Client: An arginine on a helix of this target, the DUF3194 domain-containing protein from Thermogladius, meets both chains of my antibody Fv. What suits the surface around it?

The target sequence is: MGSSARSKPKSLGLRLEDISENDIEEIAFKVEEAVRKYIEERTGRRGEVEVVVKISRDGESLNILIDVGLRGGLPGRIPDLDSLLGDSIRVGRMEFEKLIIGFSREAS

The starting Fv is: VH: QVQLQQSRAELARPGASVKMSCKASGYTFTDRDIQWVKQRPGQALEWIGYIDPDDGVSKNNQKFKDKATLTADKSSSTAYMQLSSLTSDDSAVYYCARGLTPFAYWGQGTTLTVSS VL: DIVLTQSPAILSVTPGDSVSLSCRASQSIDNNLHWYQQRSHESPRLLITYASRLFSGIPSRFSGNGSGTDFTLNINSVETEDFGMYFCQQSDYFHSTFGGGTKLEIK

Co-folded model of the target and the binder:
Amino acid sequence: MGSSARSKPKSLGLRLEDISENDIEEIAFKVEEAVRKYIEERTGRRGEVEVVVKISRDGESLNILIDVGLRGGLPGRIPDLDSLLGDSIRVGRMEFEKLIIGFSREAS
Amino acid sequence: QVQLQQSRAELARPGASVKMSCKASGYTFTDRDIQWVKQRPGQALEWIGYIDPDDGVSKNNQKFKDKATLTADKSSSTAYMQLSSLTSDDSAVYYCARGLTPFAYWGQGTTLTVSS
Amino acid sequence: DIVLTQSPAILSVTPGDSVSLSCRASQSIDNNLHWYQQRSHESPRLLITYASRLFSGIPSRFSGNGSGTDFTLNINSVETEDFGMYFCQQSDYFHSTFGGGTKLEIK
Repeated sequence: MGSSARSKPKSLGLRLEDISENDIEEIAFKVEEAVRKYIEERTGRRGEVEVVVKISRDGESLNILIDVGLRGGLPGRIPDLDSLLGDSIRVGRMEFEKLIIGFSREAS
Repeated sequence: QVQLQQSRAELARPGASVKMSCKASGYTFTDRDIQWVKQRPGQALEWIGYIDPDDGVSKNNQKFKDKATLTADKSSSTAYMQLSSLTSDDSAVYYCARGLTPFAYWGQGTTLTVSS
Repeated sequence: DIVLTQSPAILSVTPGDSVSLSCRASQSIDNNLHWYQQRSHESPRLLITYASRLFSGIPSRFSGNGSGTDFTLNINSVETEDFGMYFCQQSDYFHSTFGGGTKLEIK
């Protein structure tokens, strides 16, 4: 058994150009990897990390949802698990922003 | 379009507390973190901490853990920073900024003078 | 903690000169280094993101390069509005650090 945290969808407000569905899939994969790595490094790889990254279009912007959880990791052995999972979502948001900045026509 | 409007200059006595504000406009307030930065005259920028206005979660630089309290009010699109137990070392310009990293948009700053 | 060391502390130039400002990190930060300009009595202004990407609205005479620990901000043909302070910044996921700054002043 574990706990989970979830971010609400957020728009970046960046105007995107020349971003394909394949690009979006690759970005989602890289965000997932960064989040998973962050959690695994701090839990000593105890338990099963669950990461779901969904990226969708909203006009000329992208929305990202990051849902994380840890299953079977003996929650009492991992201090501040809820805070750790919340922090991992911030890691994912930062990686997402870094990856999409190259597709931005203009900063907003 | 994106604007961060900070509250007016403050004059305070040692030992007091002040609460300054940062009102956001031109975007959805809960979509982005608000960062706070201190700058003493002629000195470098010093990061204080951030708040996520969506859930109220904040984190401070260790140096400011007991000095600064960060809050946000969704209904007014306003972030706040309260500084407590003021000393002359707290005299500075305080900026709010929007961004996760880097900080793309900055307020105009609020000058705090703590007079002995 | 990561320390950012900027050099030189002061750089005196004549408009039209081209200059380079250095920022060195105490450990590798990949390309997670950003540059800001601060004119006298103004808020900081973002110039360069992720070591080399020019921020929207910033003149092309500004450029950045570097990765790992050594980073450079270049200003080609300094203009009068370019005088002021320049800061580098790194952020990990939860903490930011600024360099001590370089003052670009008129000779």

Consultant: That is Arg90. Every structure and effect on binding here is a computer prediction, with nothing measured. Antibody residues carry VH or VL and are numbered sequentially along each chain; unlabelled residues are the target's.

Client: The first round puts isoleucine in place of VL Tyr93, which touches Val91 and Met94 and hydrogen-bonds to Arg90 through its backbone. What happens?

Consultant: It is predicted to be tolerated, without gain, so the parent sequence, our best so far, stays. Isoleucine keeps those contacts and also rests against Arg90, suggesting that an aliphatic side chain can serve here.

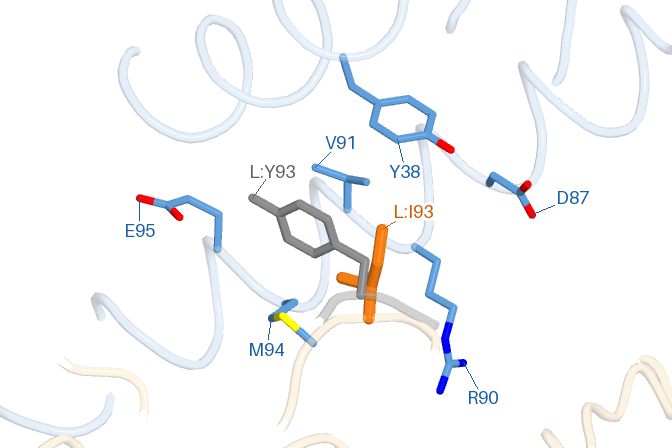
Isoleucine in place of VL Tyr93 near Arg90, Val91 and Met94, with the old side chain gray, the new orange and target residues blue. Here and below, any dashes link polar atoms that lie close in one sampled model; the description keeps to bonds found in a majority of the models.

Client: What about serine in place of VH Thr101, which lies against Met94, and leucine in place of VH Phe103, which has no lasting target contact?

Consultant: The modelled interface improves, and both are carried forward. Serine only grazes Met94 and leucine stays off the target, while VL Tyr93 gains contact with Glu95. The loop may settle differently, but neither replacement can be credited alone.

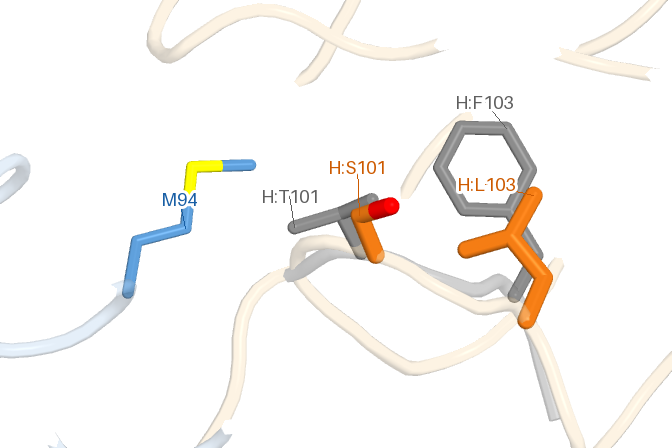
Serine in place of VH Thr101 and leucine in place of VH Phe103, with Met94.

Client: Next come glutamine in place of VH Asp54, which forms salt bridges with Lys8 and Lys10, and leucine in place of VL Tyr50, which covers Lys98 and Ile101.

Consultant: This design is predicted to bind more weakly and is dropped. The pose shifts, glutamine merely touches Lys8, and leucine misses Ile101. Lost charge pairing and lost ring surface could both contribute.

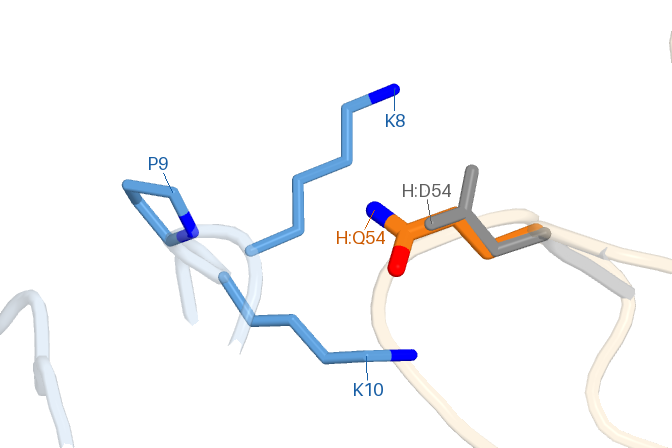
Glutamine in place of VH Asp54 near Lys8 and Lys10, with the old binder laid onto the new pose.

Client: And tyrosine in place of VH Pro102, which just brushes Ile101?

Consultant: That is predicted to be advantageous and joins the parent sequence. Tyrosine lies against Glu97 and Ile101, while VH Ser101 and VL Tyr50 gain hydrogen bonds to Glu97. The ring probably fills space that proline leaves open.

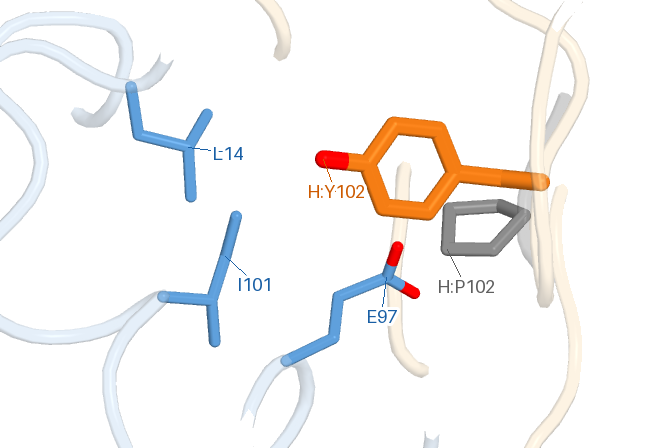
Tyrosine in place of VH Pro102 near Glu97 and Ile101.

Client: VL Arg53 touches Ile101 and hydrogen-bonds to the Gly102 backbone. What of histidine in its place, with threonine in place of VL His95, which is off the interface?

Consultant: The modelled interaction is about as strong, and neither is kept. Histidine retains only Ile101, and threonine makes no steady contact. A new salt bridge between VH Arg98 and Glu106 may offset the lost bond.

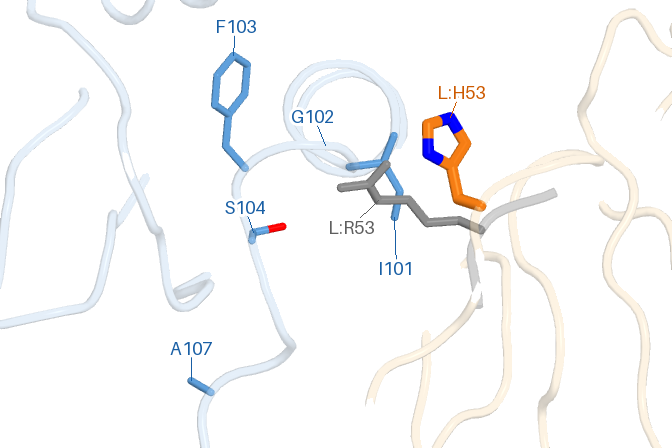
Histidine in place of VL Arg53 near Ile101 and Gly102.

Client: How does tryptophan fare in place of VL Phe94, which nestles among Tyr38, Asp87, Arg90 and Val91?

Consultant: The modelled interface deteriorates, so phenylalanine stays. Tryptophan manages only a glancing contact with Arg90, and its double ring is probably too large for this niche.

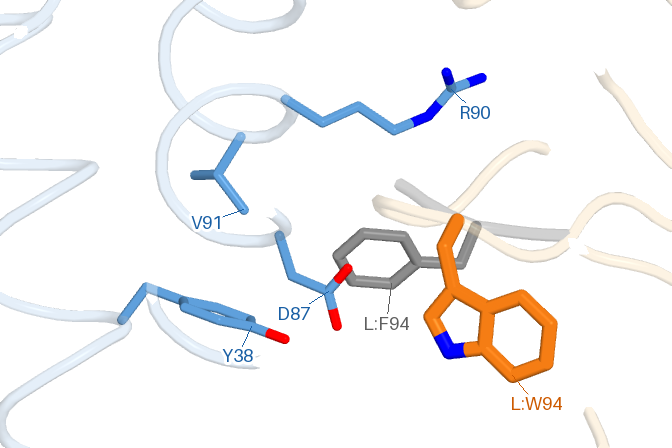
Tryptophan in place of VL Phe94 near Tyr38, Asp87, Arg90 and Val91.

Client: Now take glutamine in place of VH Leu100, which presses on Arg93 and Met94, and lysine in place of VL Leu54, which skims Glu106.

Consultant: The pair is predicted to be tolerated, though it is not adopted. Glutamine reaches Met94 and Glu97, lysine has no steady partner, and the hydrogen bonds from VH Ser101 and VL Tyr50 to Glu97 go. Glutamine's length may let it stand in for leucine.

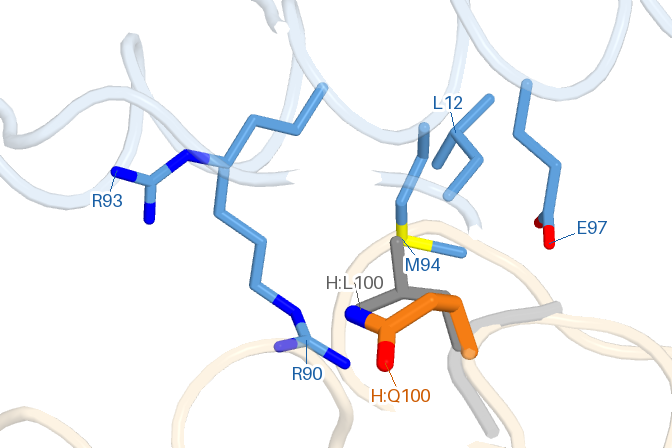
Glutamine in place of VH Leu100 near Arg93, Met94 and Glu97.

Client: What about phenylalanine in place of VL Asn32, which hardly meets Lys98?

Consultant: The modelled interaction gets weaker, and asparagine remains. The ring does lean on Lys98, but VL Asn31 loses its hydrogen bond to that lysine, as does VH Ser101 to Glu97. The added bulk seems to disturb its polar neighbours.

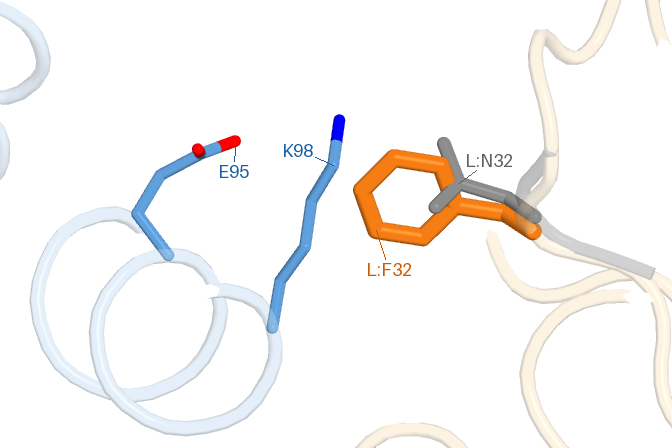
Phenylalanine in place of VL Asn32 near Glu95 and Lys98.

Client: This round has isoleucine in place of VH Asp31, which grazes Lys10, Ser11 and Arg93, and phenylalanine in place of VL Tyr93, which now hydrogen-bonds to Glu95.

Consultant: Together they are predicted to be severely damaging and are discarded. Isoleucine makes only faint contacts. Phenylalanine, lacking the hydroxyl, keeps Arg90 and Val91 but loses Glu95 and Met94. Since the tolerated isoleucine at VL position 93 keeps Met94, lost packing may matter, though the VH replacement could share the blame.

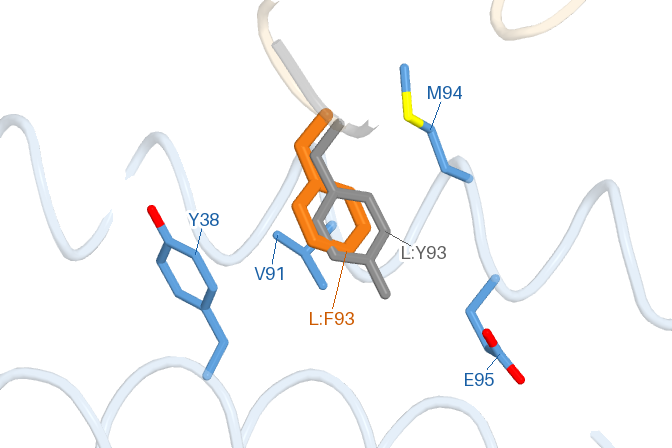
Phenylalanine in place of VL Tyr93 near Val91, Met94 and Glu95.

Client: And asparagine in place of VH Asp54, partner to Lys8 and Lys10, with leucine in place of VL Tyr50, which bonds to Glu97 and touches Lys98 and Ile101?

Consultant: Weaker binding is predicted, so the parent sequence stands. Asparagine forms no salt bridges, and leucine keeps the packing but cannot hydrogen-bond to Glu97. Either polar loss could explain it.

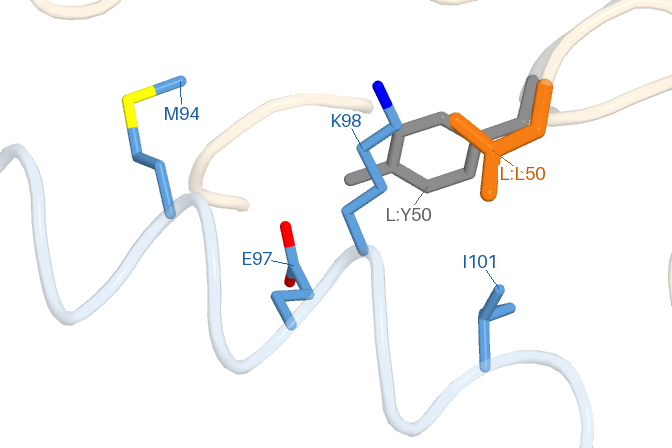
Leucine in place of VL Tyr50 near Glu97, Lys98 and Ile101.

Client: What about arginine in place of that same VL Tyr50, plus isoleucine in place of VH Leu100, which sits on Arg93 and Met94?

Consultant: The modelled interface deteriorates, and both are set aside. Arginine forms a salt bridge with Glu97 and isoleucine adds Arg90. However, arginine misses Ile101, and VL Asn31 loses its bond to Lys98. Those losses, or isoleucine's different branching, may outweigh the gains.

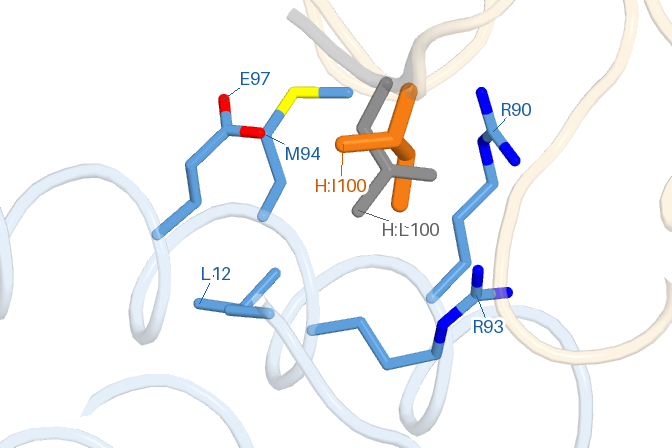
Isoleucine in place of VH Leu100 near Arg90, Arg93 and Met94.

Client: Consider histidine in place of both VH Arg32 and VL Arg53, which hydrogen-bond to the backbones of Leu12 and Gly102 respectively.

Consultant: This design is predicted to bind more tightly and becomes the parent sequence. VH His32 bonds to the Ser11 backbone and touches Leu12, VL His53 rests on Ile101, and VH Asp31 takes over the Lys8 salt bridge from VH Asp54. Shedding positive charge near a lysine-bearing loop plausibly helps. The earlier neutral pair containing VL His53 points toward VH His32, without isolating it.

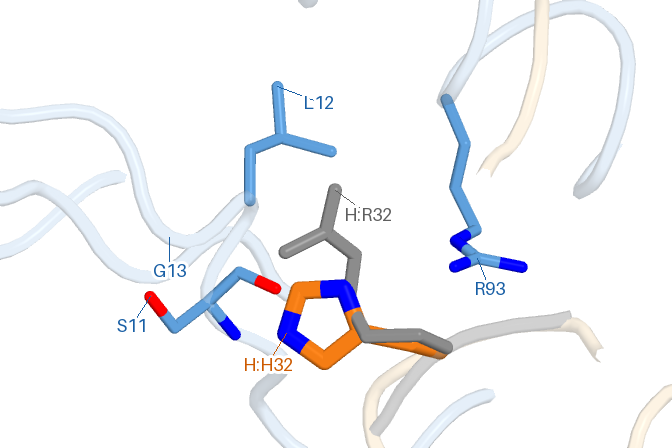
Histidine in place of VH Arg32 near Ser11 and Leu12.

Client: Next is glycine in place of VH Asp33, which pairs with Arg90, and phenylalanine in place of VL Tyr93, which contacts Arg90, Val91, Met94 and Glu95.

Consultant: The modelled interaction gets much weaker, and neither is retained. Glycine loses the salt bridge, while phenylalanine touches only Tyr38 and Val91. Arg90 pairs with VH Asp52 and VH Asp55 instead, apparently without making up for the losses.

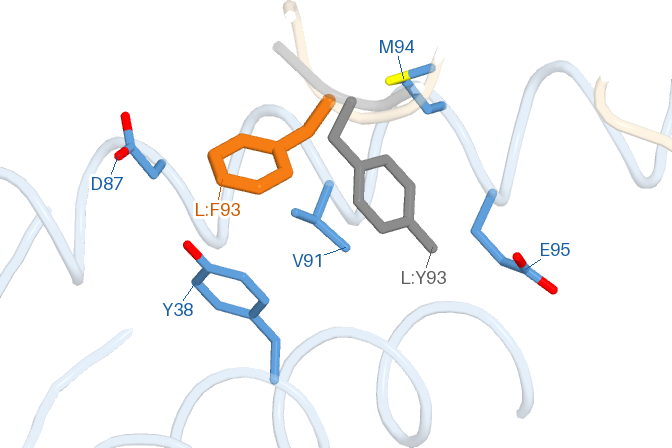
Phenylalanine in place of VL Tyr93 near Tyr38, Val91 and Glu95.

Client: What does valine do in place of VH Leu100, the residue against Arg93 and Met94?

Consultant: It is predicted to be highly damaging, so leucine stays. Valine holds only Met94, and VH Asp31 loses its Lys8 salt bridge. The tolerated glutamine also gives up Arg93, so short reach or branching next to the backbone is the likelier cause.

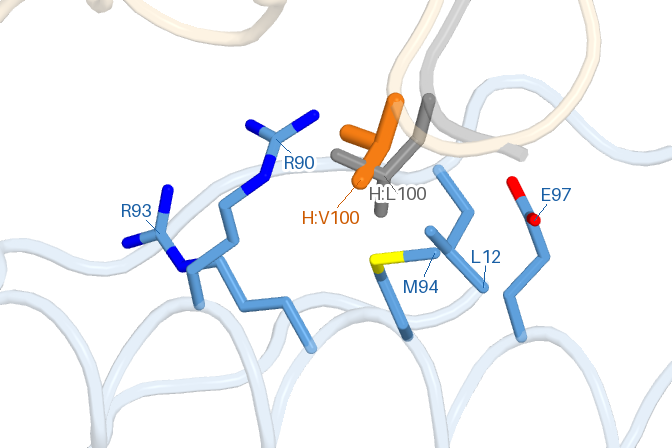
Valine in place of VH Leu100 near Arg93 and Met94.

Client: And glycine in place of that VH Leu100, with asparagine in place of VH Tyr102, which covers Glu97 and Ile101?

Consultant: The modelled interface deteriorates sharply, and the pair is dropped. Glycine scarcely reaches Met94 and Glu97, asparagine has no lasting contact, and neighbouring hydrogen bonds to Glu97 disappear. Removing both large side chains probably hollows out the interface's centre.

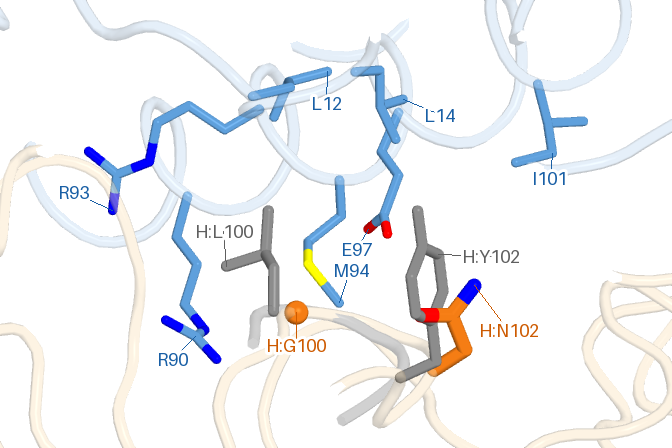
Glycine in place of VH Leu100 and asparagine in place of VH Tyr102, near Met94, Glu97 and Ile101.

Client: How about aspartate in place of VH Thr30, which hydrogen-bonds to Lys8, and glutamine in place of VH Asp52, which pairs with Lys10 and Arg93?

Consultant: Predicted binding is about the same, leaving the parent sequence unchanged. Aspartate gains a salt bridge to Lys8, while glutamine trades the old bridges for a hydrogen bond to Arg90. Gain and loss may cancel.

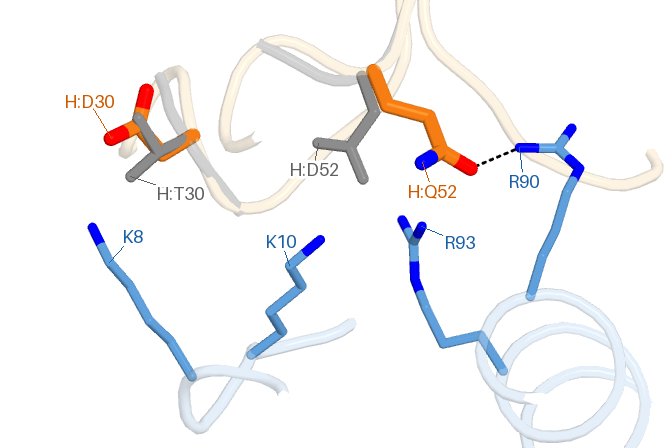
Aspartate in place of VH Thr30 and glutamine in place of VH Asp52, near Lys8, Lys10, Arg90 and Arg93.

Client: Take aspartate in place of VH His32, which contacts Ser11 and Leu12, and proline in place of VH Ser101, whose backbone and side chain both bond to Glu97.

Consultant: That design is predicted to bind far more weakly and is set aside. Aspartate pairs with Lys10, but VH Asp31 and VH Asp52 lose their existing salt bridges, the latter turning to Arg90. Proline touches Met94 and cannot donate hydrogen bonds. Competing acids and a stiffened loop are both possible causes.

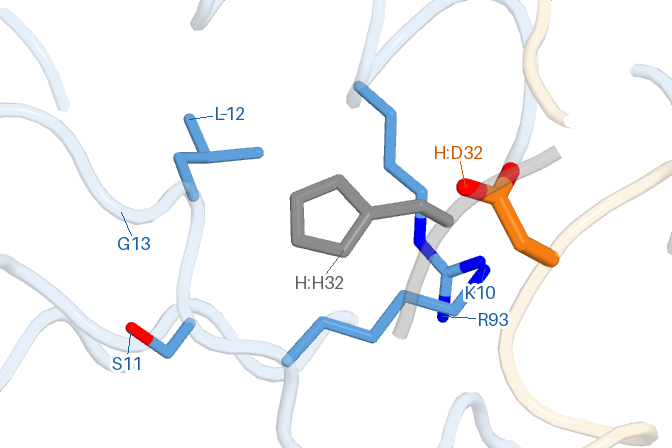
Aspartate in place of VH His32 near Lys10, Ser11 and Leu12.

Client: And tyrosine alone in place of VH Ser101, that partner of Glu97?

Consultant: The modelled interaction gets far weaker, so serine remains. Tyrosine leaves Glu97 to lie on Met94 and bond to Glu95, and the VH Asp31 bridge to Lys8 goes. This position seems to need something small.

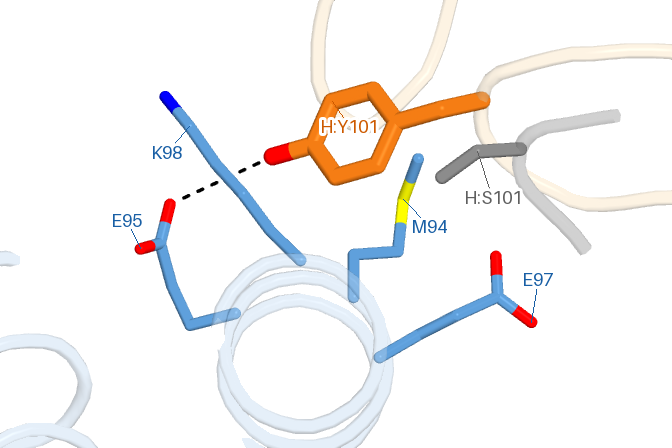
Tyrosine in place of VH Ser101 near Met94, Glu95 and Glu97.

Client: Which design is best overall?

Consultant: The one with VH His32, VH Ser101, VH Tyr102, VH Leu103 and VL His53. It is predicted to bind much more tightly than the start, with a confidently modelled interface.

Its sequence is: VH: QVQLQQSRAELARPGASVKMSCKASGYTFTDHDIQWVKQRPGQALEWIGYIDPDDGVSKNNQKFKDKATLTADKSSSTAYMQLSSLTSDDSAVYYCARGLSYLAYWGQGTTLTVSS VL: DIVLTQSPAILSVTPGDSVSLSCRASQSIDNNLHWYQQRSHESPRLLITYASHLFSGIPSRFSGNGSGTDFTLNINSVETEDFGMYFCQQSDYFHSTFGGGTKLEIK

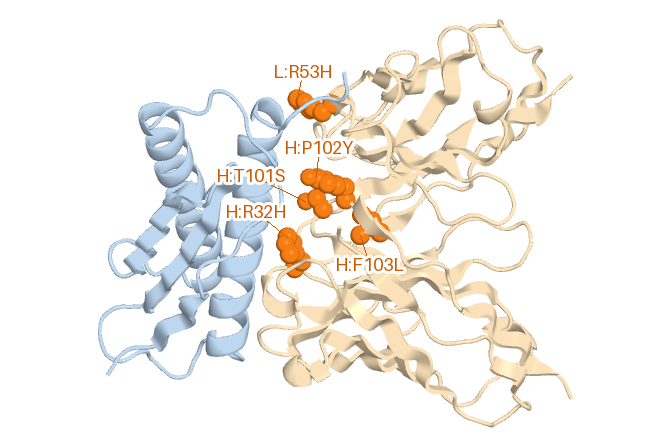
The final complex, with the target pale blue, the binder pale orange and side chains that differ from the start as orange spheres.

Client: So what does this target want from a binder?

Consultant: The predictions favor acids facing Lys8, Lys10, Arg90 and Arg93, supplied by aspartates at VH positions 31, 33, 52 and 54, with histidine at VH position 32. That evidence comes from paired replacements, and VH Asp52 can be traded when an acid is added at VH position 30.

Along the helix, they favor leucine's reach at VH position 100 against Met94, a small hydrogen-bond donor at VH position 101 for Glu97, and tyrosines at VH position 102 and VL position 50 spanning Glu97 and Ile101. VL position 93 does best covering both Val91 and Met94, and phenylalanine suits VL position 94.

They disfavor short side chains at VH position 100 and extra bulk at VH position 101 or VL positions 32 and 94. A new contact is often poor value when it displaces those around it.